# Swapping residues in an antibody Fv against ribonuclease P protein

The target is the ribonuclease P protein component from Burkholderiaceae: MGPHAYPKAARLTKTDEFSSVFALRPVRRSRHFVLYVRANGHPQARLGVVIGKKFAKRAVERNLIKRQCRELFRLRQPSLGGRDVLIRLHAKFPRQDVPTVAAFKRICREELSHLFEIATRPLPAPPAPSAPAPTVSAPAAAGGTP

The starting Fv, numbered sequentially along its heavy (HC) and light (LC) chains: VH: QVQLQESGPGLVAPSQSLSITCTVSGFSLTDYDVNWVRQPPGKGLEWLGMIQAEGYTYYNSALKSRLSISKDNSKSQVFLKMNSLHTDDTARYYCARNKEEFIAYWGQGTTVTVSS VL: DIVLTQSPASLSASVGETVTITCRASGNLYYQVAWYQQKQGKSPQLLVYYADRLEDGVPSRFSGSGSGTQYSLKINSLQPDDFGSYYCQHYDDRTTFGGGTKLEIK

Backbone model:
């Protein structure tokens, strides 16, 4: 199935892959979600979604968040090429803020749409690295400074 | 205990350059972003720029051509340089650390007066 | 760049009153809004982040609200210690502050 599929290659599935993205600082937090982004060295964008049960106890809520993330990822995939994108739920939704499933969906869509827009922004050029340390040959001692 | 302390020249002549050092303690510059913010006497806060933990910099668009922010992680110091000073660059200058994406910890600030 | 317009620029109110300070933006802020209190001669202090979350140690009489392009800080039951200046902040890759509101307690 062509253009409507969310292919398996676009998913972050391995624990080591999740762990390496978590080693990065977050790019942005919204009221309920955290965005992580890194360059992945491949043409394929990849998506991971992490939802701790303590923040969304009902499977219907967790599945709704995952579905919205996948749809937003799919819609923006041309702009996400070469990136791993991780979305993590980091806060509960207070009952008074989400009295209905429709309210829950609307809040999630608003926050996630914004985070996916942020995920498409140009990555800043990394800071110039310090010159690599010389390999373990002694540098020139007297008169030779780096 | 998170602390930031600014040290600057006090008085600088117009057209010269300003250099201010922010010395931090209680956290590592490899883990947190640090901002520069100024406040002219009797006026509001103006964000100047930020250096991220990873070393990326962001600047106020109106001032970008005159600003440079750098740091030395091993010395726990962040540096602000501003070129081509005008008298309206007279202000109290703060360095301030983020908590997540928002500023939460401020230094006490240092006053810089730009005058002949 | 986002422009923040803060109102009112100054405000006088009595102890025990409720006041509201407004921050309007030139574009959607997506709740990336913080509020700061600055007492005279002191550094700013964080009150609210994510538009409506209270920083630890801030009295519950402070509250933030808003969405889209308009956000507010509300102070219930003003205390003498609440006088000073208040600033909204939008935080994104670049940061913008509002022009400030000077609150005088009568």
């Amino acid at each position: 199935m062509g253009p409507h599929a969310y292919p398996k290659a676009a998913r972050l599935t391995k624990t080591d892959e999740f762990s390496s993205v978590f080693a990065l600082r977050p790019v942005r937090r919204s009221r309920h979600f955290v965005l992580y982004v890194r360059a992945n060295g491949h043409p394929q964008a990849r998506l991971g979604v992490v939802i701790g049960k303590k923040f969304a106890k009902r499977a219907v809520e967790r599945n709704l968040i995952k579905r919205q993330c996948r749809e937003l990822f799919r819609l923006r995939q041309p702009s996400l090429g070469g990136r791993d994108v991780l979305i993590r739920l980091h806060a509960k939704f207070p009952r008074q803020d989400v009295p209905t499933v429709a309210a829950f969906k609307r809040i999630c869509r608003e926050e996630l749409s914004h985070l996916f827009e942020i995920a498409t922004r140009p990555l800043p050029a990394p800071p110039a690295p310090s010159a690599p340390a010389p390999t373990v040959s002694a540098p020139a001692a007297a008169g030779g400074t780096p | 205990q998170v602390q930031l302390q600014e040290s600057g020249p006090g008085l600088v002549a117009p057209s010269q350059s300003l250099s201010i050092t922010c010395t931090v303690s209680g956290f590592s510059l490899t883990d947190y972003d640090v901002n520069w913010v100024r406040q002219p006497p009797g006026k509001g806060l103006e964000w100047l720029g930020m250096i991220q933990a990873e070393g990326y910099t962001y600047y106020n668009s109106a001032l970008k051509s005159r600003l440079s922010i750098s740091k030395d992680n091993s010395k726990s110091q962040v540096f602000l340089k501003m070129n081509s000073l005008h008298t309206d660059d007279t202000a109290r200058y703060y360095c301030a650390r983020n908590k997540e994406e928002f500023i939460a910890y401020w230094g006490q600030g240092t006053t810089v007066t730009v005058s002949s | 760049d986002i422009v923040l317009t803060q109102s009112p620029a100054s405000l006088s109110a009595s102890v025990g009153e409720t006041v509201t300070i407004t921050c309007r933006a030139s574009g959607n802020l997506y709740y990336q809004v913080a509020w700061y209190q600055q007492k005279q001669g002191k550094s700013p202090q964080l009150l609210v982040y994510y538009a409506d979350r209270l920083e630890d140690g801030v009295p519950s009489r402070f509250s933030g609200s808003g969405s889209g392009t308009q956000y507010s800080l509300k102070i219930n039951s003003l205390q003498p210690d609440d006088f000073g200046s208040y600033y909204c902040q939008h935080y994104d890759d670049r940061t913008t502050f509002g022009g400030g509101t000077k609150l005088e307690i009568k």

All structures and outcomes here are computed rather than measured, so read every effect on binding as a prediction.

## LC Y31Q/R53Y

What happens when CDR-L1 trades a tyrosine for glutamine and CDR-L2 an arginine for tyrosine?

Result: The variant underperforms the starting design, our baseline, in silico. LC Y31 rests against target R31 and E110, whereas glutamine finds no lasting partner. LC R53 lies along target R31 and hydrogen-bonds to its backbone, but tyrosine only grazes it in the shifted pose. Either loss could be responsible.

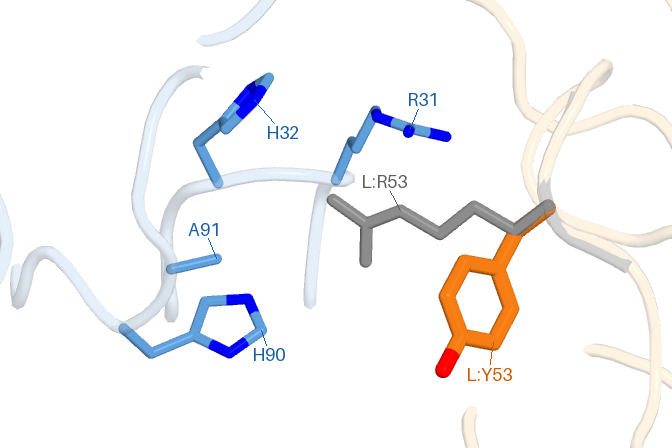
LC R53Y, with the old side chain gray, the new one orange and target R31, H32, H90 and A91 blue. Throughout, dashed lines are the polar contacts of just the one model drawn; only those that persist from model to model count as bonds in the text.

## HC A53D/LC R53D

How does the Fv fare with a new aspartate in both CDR-H2 and CDR-L2?

Result: It underperforms badly in silico. In the baseline, HC A53 brushes target R25 and LC R53 holds the backbone of target R31. Acids might seem natural partners for these arginines, but the variant cannot be placed reliably, so contacts cannot tell us which swap does the harm.

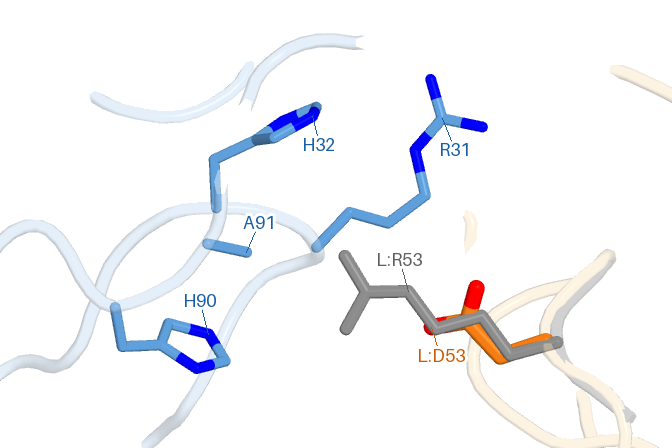
LC R53D near target R31, H32, H90 and A91, with the variant laid onto the baseline pose.

## LC Y31E

What does glutamate do in place of this CDR-L1 tyrosine?

Result: In silico, it underperforms by a wide margin. No dependable pose emerges. The swap removes the ring lying against target R31 and E110, and its charge may repel E110. Together with the glutamine variant, this suggests that the position prefers a ring to a flexible polar chain.

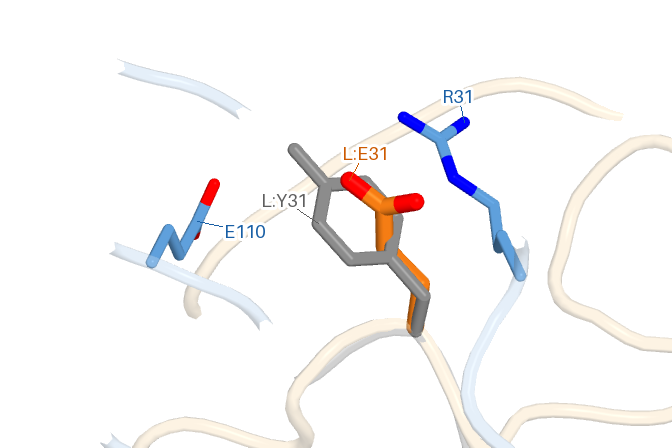
LC Y31E beside target R31 and E110, with the variant overlaid on the baseline pose.

## HC E101Y

What if CDR-H3 exchanges an acid for an aromatic ring?

Result: This swap greatly underperforms in silico. HC E101 nestles against target R28 and R29, engaging R29 through both a salt bridge and a backbone hydrogen bond. The tyrosine variant's placement is uncertain, but a bulky neutral ring probably cannot do the carboxylate's work.

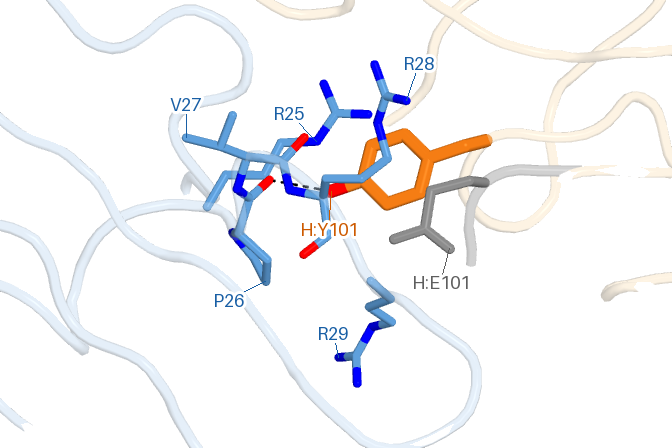
HC E101Y with target R25, P26, V27, R28 and R29.

## HC G55L

Does it matter if a CDR-H2 glycine becomes leucine?

Result: The variant roughly matches the baseline in silico and is not kept. Glycine only skims target P127, and leucine makes no consistent contact. As the pose moves, HC E54 loses its packing against target R25, and HC Y56 leaves target P126 and P127. These contacts appear to carry little weight.

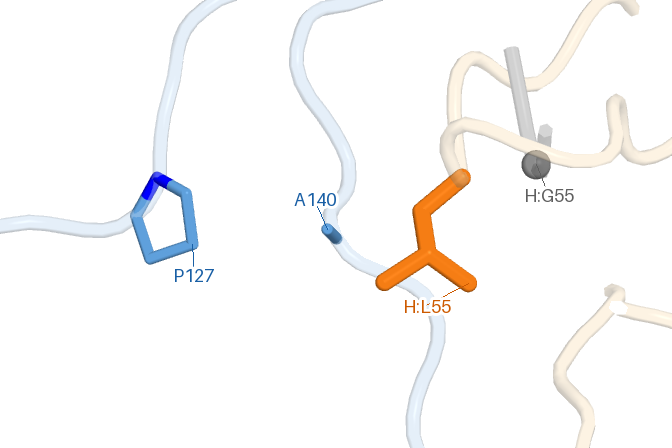
HC G55L with target P127 and A140.

## HC G55P/LC Y30M

And what of proline at that glycine, together with methionine in CDR-L1?

Result: The pair underperforms severely in silico. HC G55 has little to lose at target P127, while LC Y30 leans on target H114. Proline may distort CDR-H2, or methionine may substitute poorly for the ring. With the swaps combined and no trustworthy pose, the cause stays open.

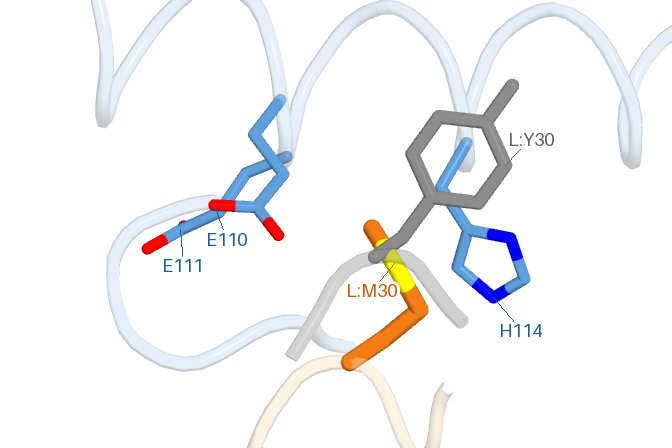
LC Y30M with target E110, E111 and H114.

## LC Q32Y

What follows when a CDR-L1 glutamine becomes tyrosine?

Result: Tyrosine outperforms glutamine in silico, and LC Q32Y enters the baseline. Both residues hydrogen-bond to the backbone of target R29, but the ring also fits against target R28, R29 and H114. Aromatic faces suit the flat groups of arginine and histidine, which may explain the gain.

The pose adjusts too. LC Y50 gains a hydrogen bond to the target R29 backbone, LC Y91 meets target R28 and HC F79 meets target P134, although HC E101 loses its salt bridge to target R29.

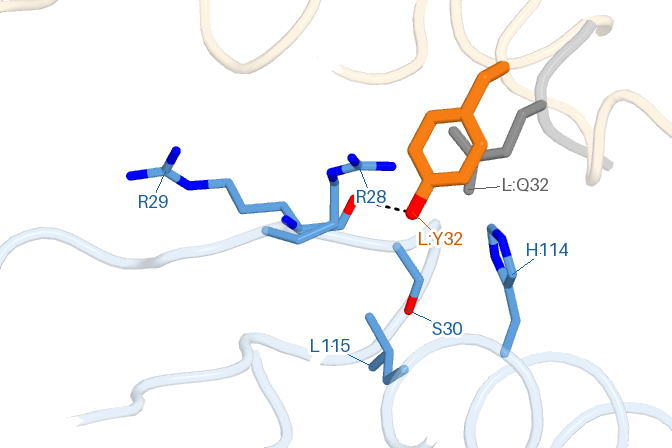
LC Q32Y with target R28, R29, S30, H114 and L115.

## HC E54Q

What is the effect of turning a CDR-H2 glutamate into its neutral amide?

Result: The variant outperforms the baseline in silico, so HC E54Q is carried forward with LC Q32Y. Packing and a salt bridge with target R25 give way to a hydrogen bond, and the pose moves. The contacts do not readily explain the gain; perhaps the amide pays less for shedding water.

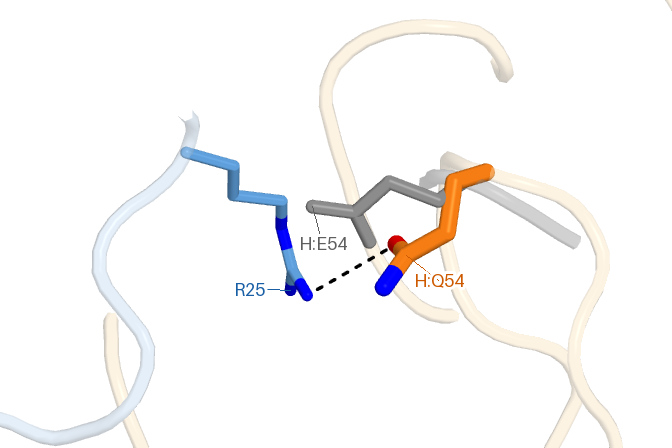
HC E54Q beside target R25.

## LC Y32R

How does arginine compare with the new CDR-L1 tyrosine?

Result: It underperforms heavily in silico. The hydrogen bond to the target R29 backbone survives, but packing narrows to target R28, whose positive charge now sits near another. In the altered pose, HC Q52 reaches target R25 while LC Y50 loses contacts along target R29 to R31. Repulsion and lost packing probably both count.

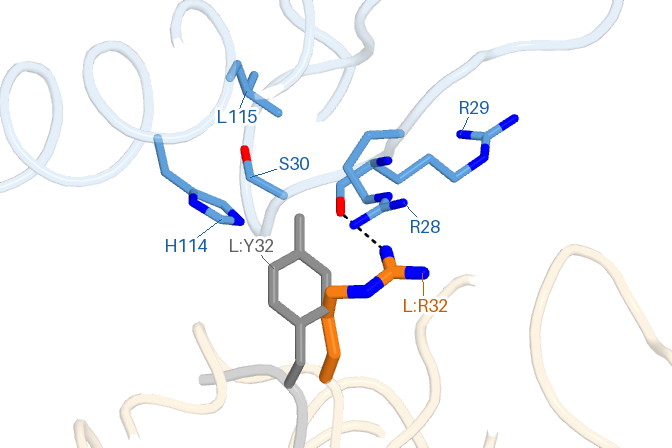
LC Y32R with target R28, R29, S30, H114 and L115.

## LC Y30L/R53Y

What comes of pairing leucine in CDR-L1 with tyrosine in CDR-L2?

Result: In silico, the combination underperforms by a long way. Leucine keeps the contact with target H114 and adds target E110. LC Y53 touches target R31 and A91, removing a close pairing of positive charges but also the hydrogen bond to the R31 backbone.

The Fv shifts: LC N28 gains a hydrogen bond to target E110, HC Y56 leaves target A125 and P126, and LC Y50 releases the target R29 backbone. Lost backbone bonds may matter, but neither swap is tested alone.

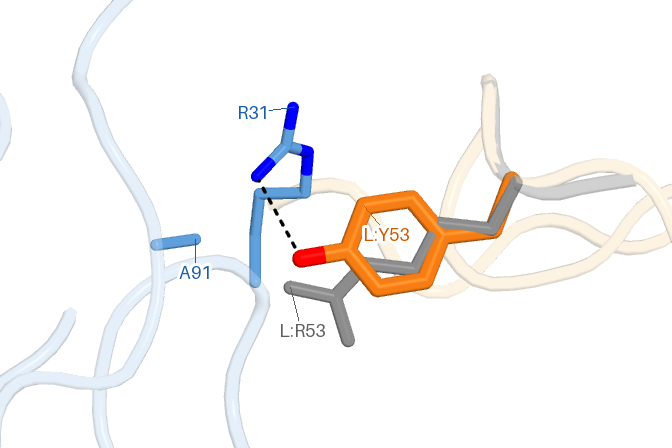
LC R53Y near target R31 and A91, with the old binder laid onto the new pose.

## LC Y32T

What about a small, neutral threonine at LC position 32?

Result: Threonine underperforms tyrosine in silico. The pose changes, and nothing stable replaces the ring's backbone hydrogen bond or its fit against target R28, R29 and H114. The setback is smaller than with arginine, consistent with one cost for losing the ring and another for adding positive charge.

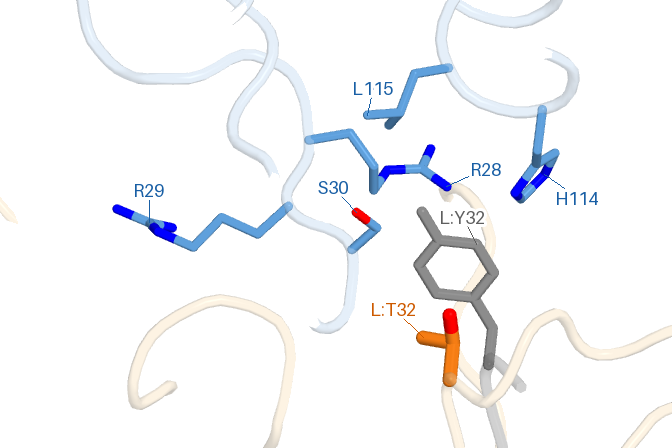
LC Y32T with target R28, R29, S30, H114 and L115.

## LC Y50H

How does CDR-L2 respond when tyrosine gives way to histidine?

Result: The swap underperforms in silico. LC Y50 spans target R29, S30 and R31 and hydrogen-bonds to the R29 backbone, while histidine keeps no regular contact. With the pose displaced, HC E101 loses its packing against target R29, and LC R53 lets go of target R31. The smaller, more polar ring seems unable to cover this stretch.

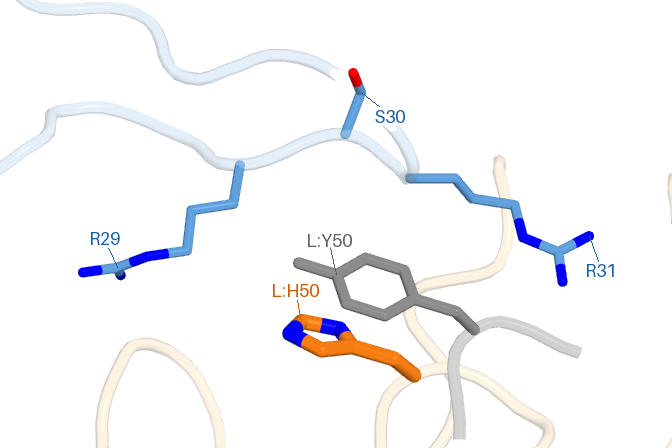
LC Y50H with target R29, S30 and R31.

## LC Y31F/Y50W

What if a CDR-L1 tyrosine becomes phenylalanine and that CDR-L2 tyrosine becomes tryptophan?

Result: Together they outperform the baseline in silico, and both are kept. LC F31 stays against target R31 without a hydroxyl. LC W50 still covers target R29, S30 and R31, though it lacks tyrosine's backbone hydrogen bond.

The adjusted pose restores the salt bridge from HC E101 to target R29, at the expense of packing between HC Y56 and target A125 and between LC R53 and target R31. A broader ring or the recovered bridge may help, but neither swap can take the credit alone.

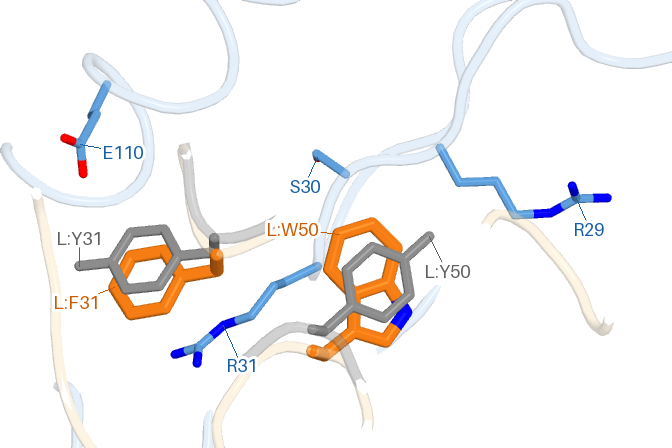
LC Y31F/Y50W with target R29, S30, R31 and E110.

## LC Y30P

What does proline do at this CDR-L1 position?

Result: It sharply underperforms in silico. LC Y30 lies across target E110 and H114 on a helix, whereas proline reaches only E110. The pose moves, giving HC Y56 a hydrogen bond to the target A125 backbone. Losing H114 and constraining the loop are both plausible costs.

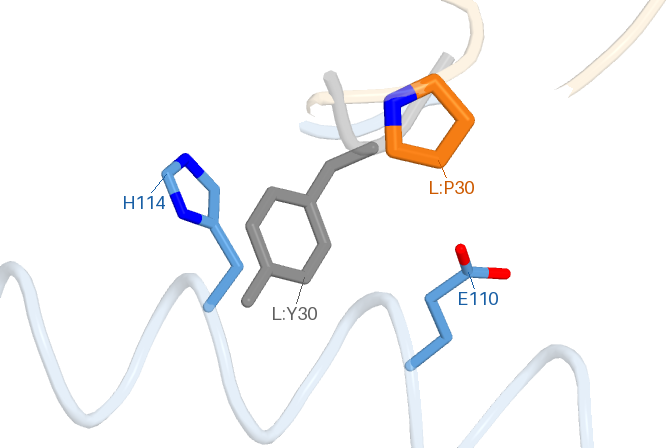
LC Y30P with target E110 and H114.

## LC D92Y

How does tyrosine fare in place of a CDR-L3 aspartate?

Result: The variant underperforms drastically in silico. LC D92 forms salt bridges with target R28 and R121. Tyrosine instead settles against target R28, H114 and I118, hydrogen-bonding to H114 and, through a backbone bond, to R28.

In the new pose, HC Q54 presses against target R25, but HC E101 and LC Y91 slip off target R28, and LC R53 releases the target R31 backbone. The new contacts apparently cannot repay these losses and the missing charge pairs.

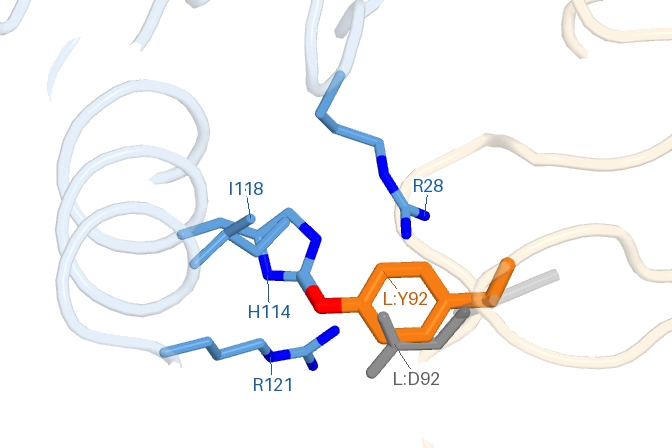
LC D92Y with target R28, H114, I118 and R121.

## LC Y32R alongside LC F31 and W50

How does arginine at LC position 32 behave with the new aromatic residues in place?

Result: Again it strongly underperforms in silico. It keeps the hydrogen bond to the target R29 backbone, but gives up packing with target R29 and H114 and brings positive charge near target R28.

The shifted HC gains contacts at target R25 and A125. Meanwhile, LC Y30 leaves target E110, LC Y91 leaves target R28, and LC D92 loses its bridge to target R121. The repeated result points to a local mismatch.

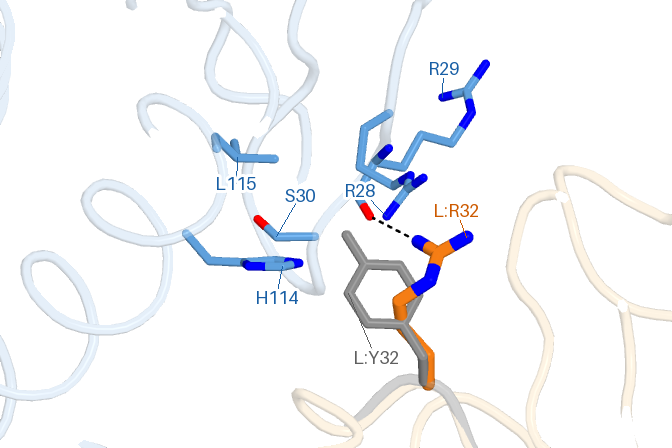
LC Y32R near target R28, R29, S30, H114 and L115.

## HC Y56L

What changes if a CDR-H2 tyrosine becomes leucine?

Result: The variant is about level with the baseline in silico and is not adopted. Although the pose moves, either side chain sits against target P124. This loop proline seems content with a nonpolar surface, aromatic or otherwise.

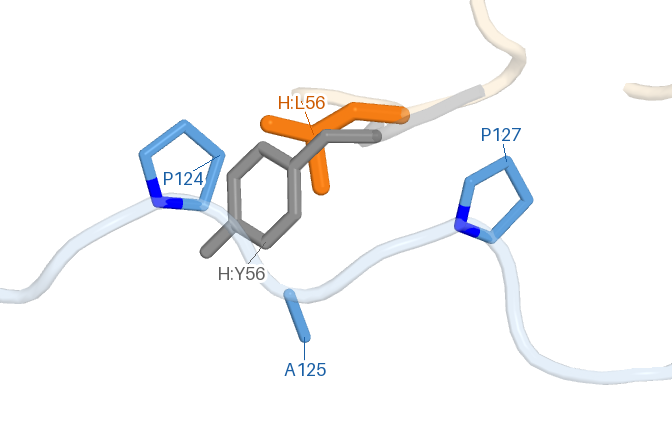
HC Y56L with target P124, A125 and P127.

## HC E54Q with LC Y31F/Q32Y/Y50W

The best design overall carries these swaps, far outperforms the starting Fv in silico and has a confidently predicted interface.

Its sequence: VH: QVQLQESGPGLVAPSQSLSITCTVSGFSLTDYDVNWVRQPPGKGLEWLGMIQAQGYTYYNSALKSRLSISKDNSKSQVFLKMNSLHTDDTARYYCARNKEEFIAYWGQGTTVTVSS VL: DIVLTQSPASLSASVGETVTITCRASGNLYFYVAWYQQKQGKSPQLLVYWADRLEDGVPSRFSGSGSGTQYSLKINSLQPDDFGSYYCQHYDDRTTFGGGTKLEIK

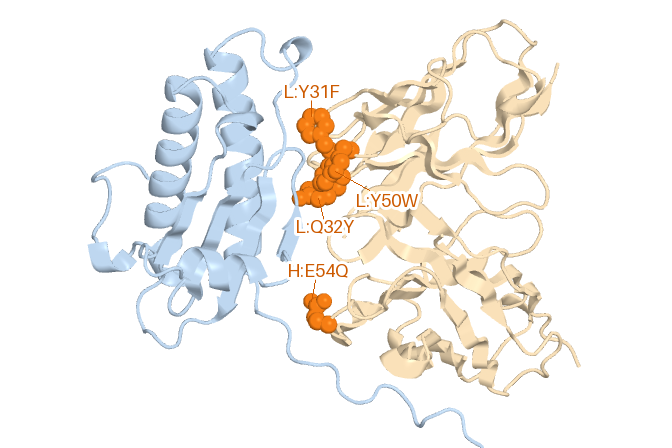
The whole final complex, with the target pale blue, the binder pale orange and the side chains of HC E54Q and LC Y31F/Q32Y/Y50W as orange spheres.

So what does this target want from a binder? The predictions favor aromatic side chains around target R28 to R31 and the neighboring helix. The clearest case is LC Y32, which combines broad packing with a backbone hydrogen bond. They also favor a large ring at LC 50, phenylalanine or tyrosine at LC 31, and keeping LC Y30 against target H114.

They favor acids in particular places: HC E101 at target R29, and LC D92 at target R28 and R121. HC D33, LC D52 and LC D93 also form modelled salt bridges with target arginines, though no variant tests them. Yet a nearby arginine does not always call for an acid, since glutamine is preferred at HC 54, beside target R25.

The predictions argue against arginine or threonine at LC 32, histidine at LC 50, glutamate at LC 31, proline at LC 30, and tyrosine in place of HC E101 or LC D92. LC R53, which holds the target R31 backbone, looks worth keeping, although it only changes in paired swaps. HC 55 and 56, near the target's proline-rich loop, each accept leucine with little predicted effect.